# Swapping side chains on a minibinder for a DUF2199 protein

The target is a bacterial protein containing a DUF2199 domain, and its partner here is a 79-residue minibinder.

Target sequence: MAFSFRCSCCNEIHEGIPTFGFDAPAIAEWIPENERHKRVDLGSDDCVIDQERFLVRGCIEIPVQGEEQPFIWGAWVDLSQKDFDEWVKAFNLEEREHFGPFAGYLGSRLPGYPDTFNHHVVMHLRNKGTRPFIEVSPSENPLHIEQCGGISHDRLAEIYEIAMHGPRGSDA

Starting binder: TDVRVYAFYDDDGELEVYVRVSDDDGNPKLVEVIVEKDGDILIVTAIVEIDGELRTYQFTLELDEKNNRYRLIDRELIQ

Computed backbone of the complex, before any changes:
């Protein structure tokens, strides 16, 4: 076990490089709960909303300095219907890396970053058994910079605390 | 267990039906898919095996002519 830190919020030691995931895209959570059964068709790997929004779950992988395993966000990508249907065609194939890549928009708000909702991304299919890889498109957002260059243990601990406990320094 | 169905017409006008099965805790296997078309209604029956146990799902879909694809209107675990 390589990554470990004492959380300043709860004073507990957290160990291991985390994977944080979103059970649903952000826009699904904006739909009133009593309407979701008819408007949101949510599965573990995709979501269709109002027959108009087509989202696929993938991974944003961020290298961690000194570690072999990356930090991973399980996040949602908003795709065109045409590209979503291509992903559907590819789902059961053993080798599917030749589909796409698919341009889309990030459908998740990642704690520890400036607003990531609707950030441009490119989704790359990976062979069966591995969720798609989400490439964060070039921008000044730290998410892109960090995906490219990796993050320190201190930065990962900061993100972990925000994701689990909320911003501690948000008094400003 | 996540069992999902998609149906749409390809560029040649052929109806394509795709069933996806996933389950983080098991080894899902799609055993059989039965498709019955009745006008604008599509009934899809999917038999799935998870760790030796069979489950049968039935989906009712309705044609969305504007988008040339079917939309799910009902999903039922029969057994």
């Amino acid at each position: 076990m390589a990554f470990s830190f004492r959380c300043s919020c709860c004073n507990e030691i957290h160990e291991g490089i985390p994977t944080f995931g979103f059970d649903a895209p952000a826009i699904a959570e904006w739909i009133p709960e009593n309407e979701r059964h008819k408007r949101v068709d949510l599965g573990s790997d995709d979501c269709v909303i109002d027959q108009e929004r087509f989202l696929v779950r993938g991974c944003i992988e961020i290298p961690v300095q000194g570690e072999e395993q990356p930090f991973i966000w399980g996040a949602w990508v908003d795709l065109s219907q045409k590209d979503f249907d291509e992903w559907v065609k590819a789902f059961n194939l053993e080798e599917r890396e030749h589909f796409g890549p698919f341009a889309g928009y990030l459908g998740s708000r990642l704690p520890g970053y400036p607003d990531t909702f609707n950030h441009h991304v490119v989704m790359h299919l990976r062979n069966k058994g591995t969720r798609p890889f989400i490439e964060v498109s070039p921008s000044e957002n730290p998410l892109h910079i960090e995906q490219c260059g990796g993050i320190s243990h201190d930065r990962l601990a900061e993100i972990y605390e925000i994701a689990m406990h909320g911003p501690r320094g948000s008094d400003a | 267990t996540d069992v999902r169905v998609y149906a749409f017409y390809d560029d040649d006008g052929e109806l394509e039906v795709y069933v996806r099965v996933s389950d983080d805790d098991g080894n899902p296997k799609l055993v059989e898919v039965i498709v019955e078309k009745d006008g604008d209604i599509l009934i899809v029956t999917a038999i799935v095996e998870i760790d030796g146990e069979l489950r049968t799902y039935q989906f009712t879909l309705e044609l969305d002519e504007k988008n040339n694809r079917y939309r799910l209107i009902d999903r039922e675990l029969i057994q």

The site has two main parts. An acidic stretch of strands and loops runs from target D41 to F54, and a helical face offers target Q81, F84, D85, W87, V88, K89 and F91, with N92 just beyond. The binder meets them with its strands and nearby loops.

Every structure and every effect on binding here is computed, not measured. Each variant is built on and compared with the template, meaning the best design so far.

## 1. F8→Y

In the F8→Y variant, binding is predicted to be about as strong as in the template. Binder F8, on the first strand, lies against target D85 and K89. Tyrosine keeps the D85 contact and loses K89, while binder Y6 picks up packing on target D46. The added hydroxyl finds no hydrogen-bond partner on the target, and the template stays.

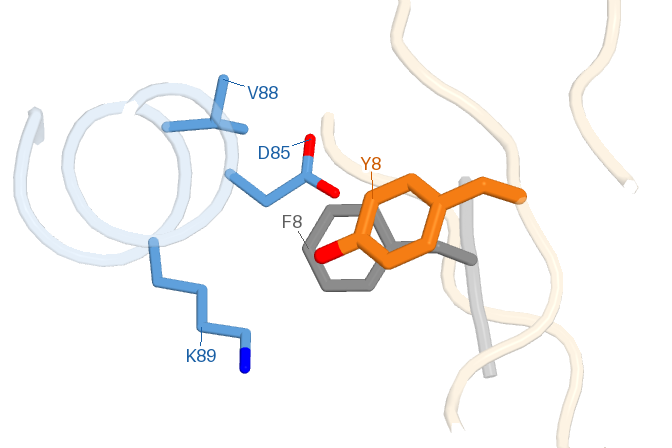
F8→Y beside target D85, V88 and K89, with the old side chain in gray, the new one in orange and target residues in blue. In every panel, a dashed line is a polar contact in that particular model; the discussion ignores those that don't recur across predictions.

## 2. Y18→W

With Y18→W, the complex is expected to form about as readily as before. Both rings reach from the binder's second strand to rest on target V88 and K89, and binder Y6 again gains contact with target D46. Tyrosine apparently covers this patch well enough already, and it stays.

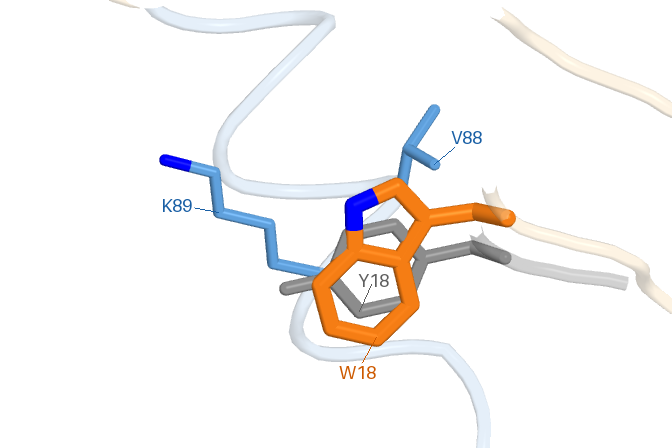
Y18→W with target V88 and K89.

## 3. Y6→R + S22→L

In silico, Y6→R + S22→L looks like a downgrade. Binder Y6, on the first strand, hydrogen-bonds to target D46 and packs against F84 and V88. Arginine makes salt bridges to target D41 and D46 but lets go of F84, and neighboring binder R4 loses its backbone hydrogen bond and packing with target D41.

In the binder's loop, S22→L trades a hydrogen bond to target S44 for contact with F91. Either swap could be responsible, and neither is kept.

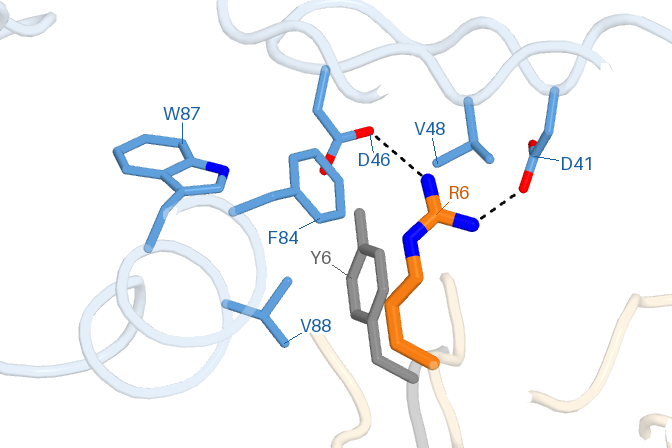
Y6→R with target D41, D46, F84, W87 and V88.

## 4. L72→Y

L72→Y roughly matches the template in the prediction. Binder L72, on the sixth strand, only grazes target D41, whereas the larger tyrosine packs against it. A ring beside a carboxylate seems to offer little, and leucine remains.

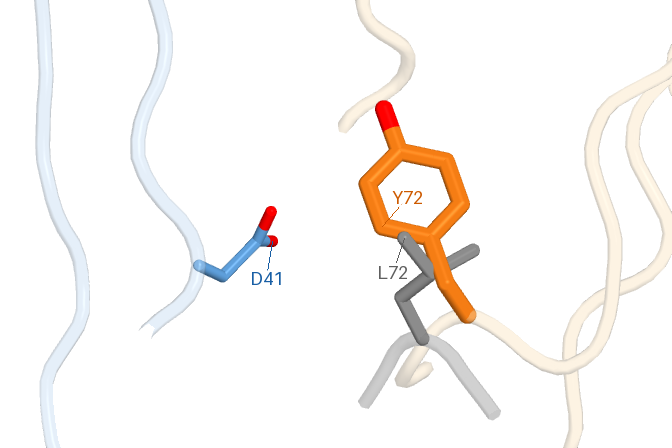
L72→Y with target D41.

## 5. N67→H

N67→H is predicted to enhance affinity. Binder N67 sits in a loop and hardly reaches target Q81. Histidine instead packs on target Q51 and E52 and hydrogen-bonds to E52, a natural job for a flat, polar ring.

Next door, binder K66 gains a salt bridge to the same glutamate. Binder Y6 also gains contact with target D46, while F8 slips off K89. The loop's new foothold probably explains the gain, and this variant becomes the template.

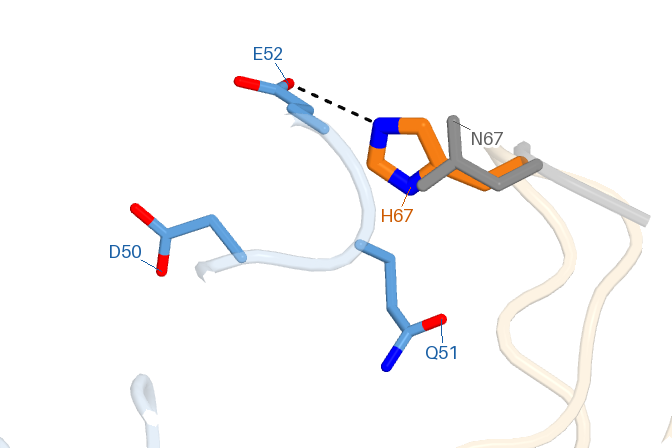
N67→H with target D50, Q51 and E52, the old binder laid onto the new pose.

## 6. D64→N

With D64→N in place, the modelled binder engages the target less well. Aspartate and asparagine both just brush target Q51 from the binder's fifth strand. The losses come nearby: binder K66 gives up its salt bridge to target E52, and H67 loses its hydrogen bond to E52 and its packing on Q51.

Binder F8 regains target K89, but that does not compensate. The aspartate may help hold the adjacent loop in position, and it stays.

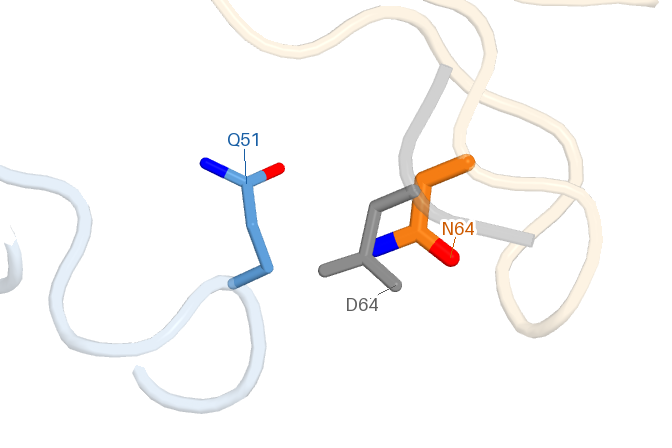
D64→N with target Q51.

## 7. D2→E

In the D2→E variant, predicted binding is far stronger than in the template. Binder D2, in the N-terminal loop, packs on target S44 and hydrogen-bonds to its side chain and backbone. Glutamate keeps all of this and adds packing on target G43.

The extra methylene may let the carboxylate settle more comfortably, though it also puts like charges close together at target D45. These modest changes do not fully explain so large a gain. E2 joins the template.

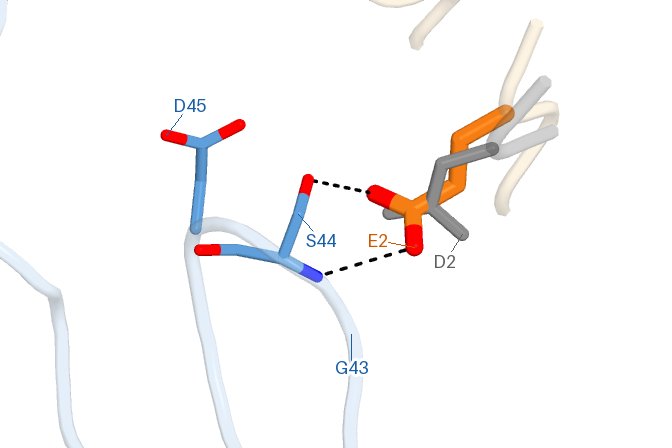
D2→E with target G43, S44 and D45.

## 8. E2→F + V21→I

After E2→F + V21→I, the complex is expected to form far less readily. Phenylalanine has no side-chain atoms to replace the hydrogen bonds that binder E2 makes to target S44, and it finds no lasting contact. On the binder's second strand, isoleucine loses valine's faint touch on target N92.

Losing the S44 anchor is the likelier cause, although the pair cannot be separated. Both swaps are dropped.

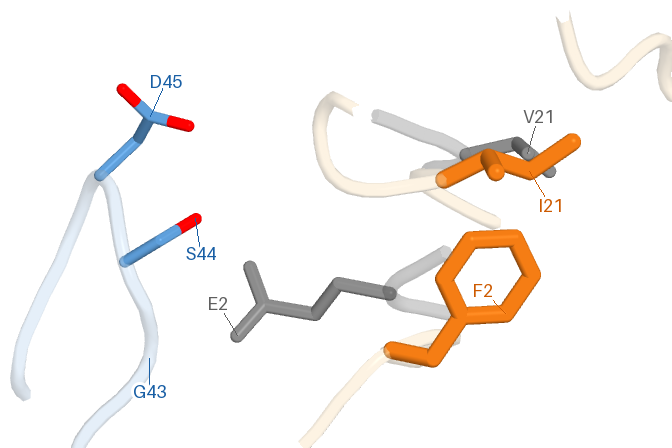
E2→F + V21→I with target G43, S44 and D45.

## 9. Y6→H

Computationally, Y6→H looks like a wash. Histidine preserves the hydrogen bond to target D46 and the packing on F84 and V88, though it no longer packs on D46 itself. Binder R4 adds a hydrogen bond to the backbone of target L42. A smaller ring with a donor seems able to do tyrosine's job, but the template keeps Y6.

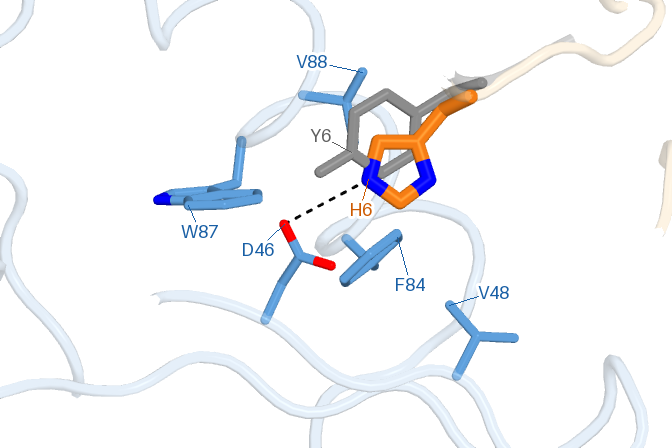
Y6→H with target D46, V48, F84, W87 and V88.

## 10. R69→H

R69→H falls far short of the template in the prediction. From the sixth strand, binder R69 lies along target F54 and Q81 and forms a salt bridge with D85. Histidine hydrogen-bonds to Q81 and D85 and still packs on Q81, but the salt bridge and F54 contact disappear.

Binder H67 also exchanges its hydrogen bond to target E52 for a backbone one to Q81, and F8 regains K89. A short, mostly neutral ring apparently cannot replace arginine's reach and charge, so R69 stays.

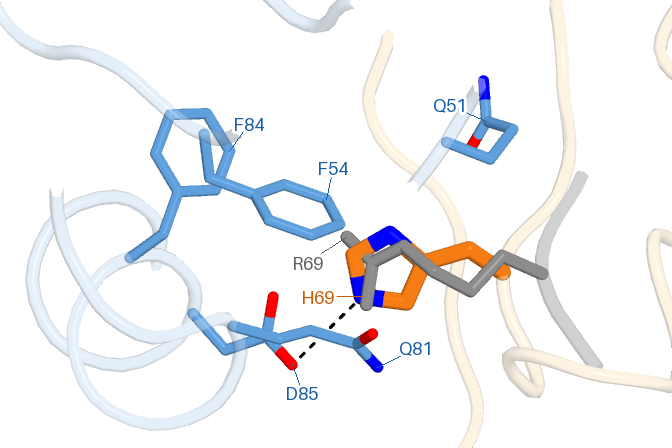
R69→H with target Q51, F54, Q81, F84 and D85.

## 11. F8→Y + R20→L

F8→Y + R20→L is computed to raise affinity. At binder position 8, either ring rests on target D85. Binder R20, on the second strand, forms salt bridges with target D45 and D46 while packing on W87 and F91. Leucine gives up the bridges and keeps the aromatic contacts.

Binder R4 gains packing on target D46 and a hydrogen bond to the L42 backbone, while binder E2 now sits near D46's like charge. Since F8→Y alone was neutral on an earlier template, leucine's nonpolar fit is a plausible explanation, but R20→L is never tested alone. Both swaps enter the template.

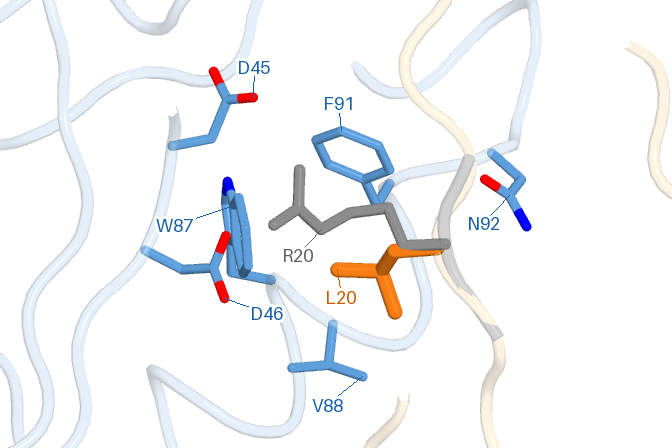
R20→L with target D45, D46, W87 and F91.

## 12. Y6→W

With Y6→W, the modelled binder holds the target about as well as the template does. Tryptophan retains the hydrogen bond to target D46 and the packing on D46, V48, F84 and V88, and extends to D41. Binder E2 is no longer close to target D46. As with histidine, a ring plus a donor appears sufficient, and Y6 remains.

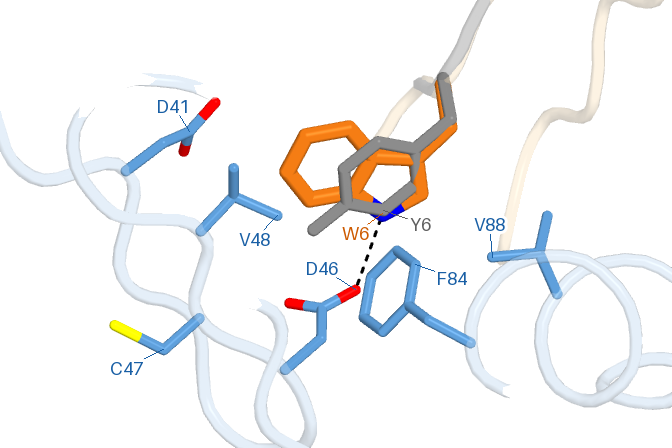
Y6→W with target D41, D46, V48, F84 and V88.

## 13. R4→F

In the R4→F variant, predicted binding is weaker. Binder R4, on the first strand, forms salt bridges with target D41 and D46, hydrogen-bonds to the backbone of D41 and L42, and packs on G43 and D46. Phenylalanine packs on target D46, W87 and F91 but makes none of those polar links. The acidic stretch seems to need a positive partner here, so R4 stays.

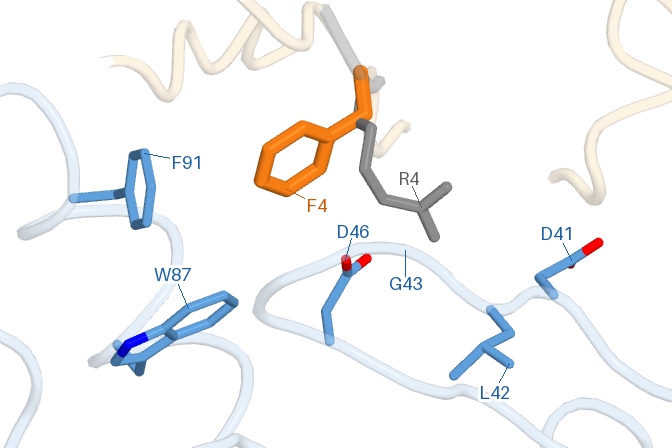
R4→F with target D41, L42, G43, D46, W87 and F91.

## 14. K66→R + L72→R

With K66→R + L72→R, the complex is expected to form about as readily as before. In the binder's loop, R66 makes the same salt bridge to target E52 that lysine does. R72 turns a glancing contact with target D41 into a salt bridge, perhaps a redundant one because binder R4 already pairs with it. Neither swap is kept.

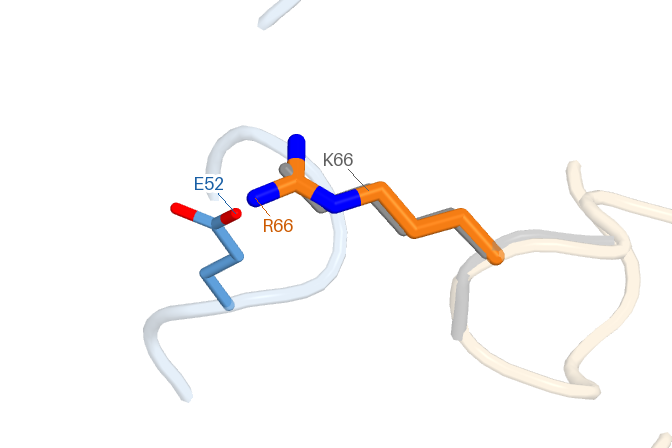
K66→R with target E52.

## 15. Y8→A + L20→W

In silico, Y8→A + L20→W looks like a major downgrade. Alanine is too short to maintain binder Y8's contact with target D85. Tryptophan at binder position 20 keeps target F91 but shifts from W87 to V88.

The surroundings rearrange too. Binder Y6 gains packing and a hydrogen bond with target D85, and binder S22 bonds to target D45. Binder E2 leaves the vicinity of target D45 and D46, and R4 loses its hydrogen bond to the D41 backbone. A gap at position 8, crowding at 20, or both could be responsible. The template is unchanged.

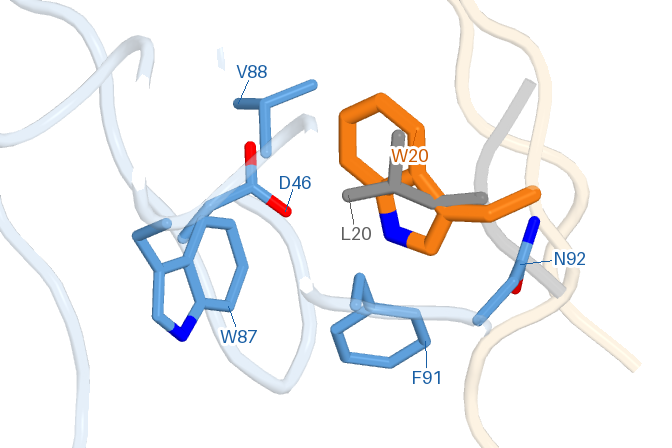
L20→W with target D46, W87, V88, F91 and N92.

## The final design

The best design is variant 11, carrying D2→E + F8→Y + R20→L + N67→H. It is predicted to bind far better than the starting binder, with a confidently modelled interface.

Final binder: TEVRVYAYYDDDGELEVYVLVSDDDGNPKLVEVIVEKDGDILIVTAIVEIDGELRTYQFTLELDEKHNRYRLIDRELIQ

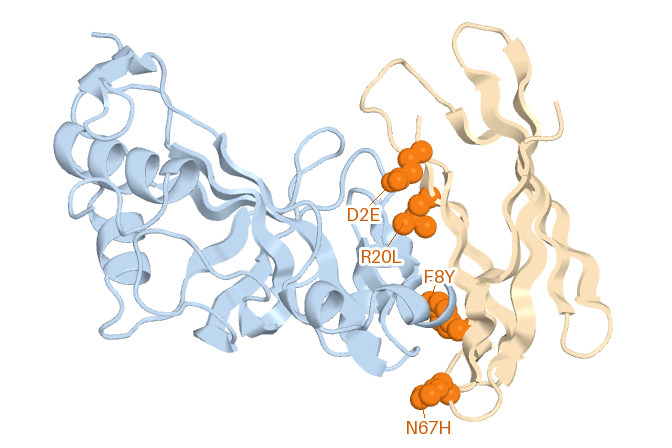
The final complex, with the target in pale blue, the binder in pale orange and side chains that differ from the start as orange spheres.

## What this target wants

Along the acidic stretch, the predictions favor well-placed polar groups: glutamate at binder position 2 for target S44, and arginine at 4 for target D41 and D46. Target E52 is served by histidine at binder 67 and lysine or arginine at 66, apparently supported by binder D64.

On the helical face, they favor arginine at binder 69 for target D85 and F54. Binder 6 suits a ring with a donor (Y, H or W) that can span target D46, F84 and V88. Rings work at binder 8 and 18, and leucine at 20 fits target W87 and F91. The backbone of binder V19 and V21 adds hydrogen bonds to target N92.

The predictions argue against replacing R4 with phenylalanine, R69 with histidine or D64 with asparagine. Paired swaps also cast doubt on phenylalanine at binder 2, arginine at 6, alanine at 8 and tryptophan at 20. Extra bulk at 18 or 72 brings no computed benefit, and added salt bridges do not reliably help, even on this acidic site.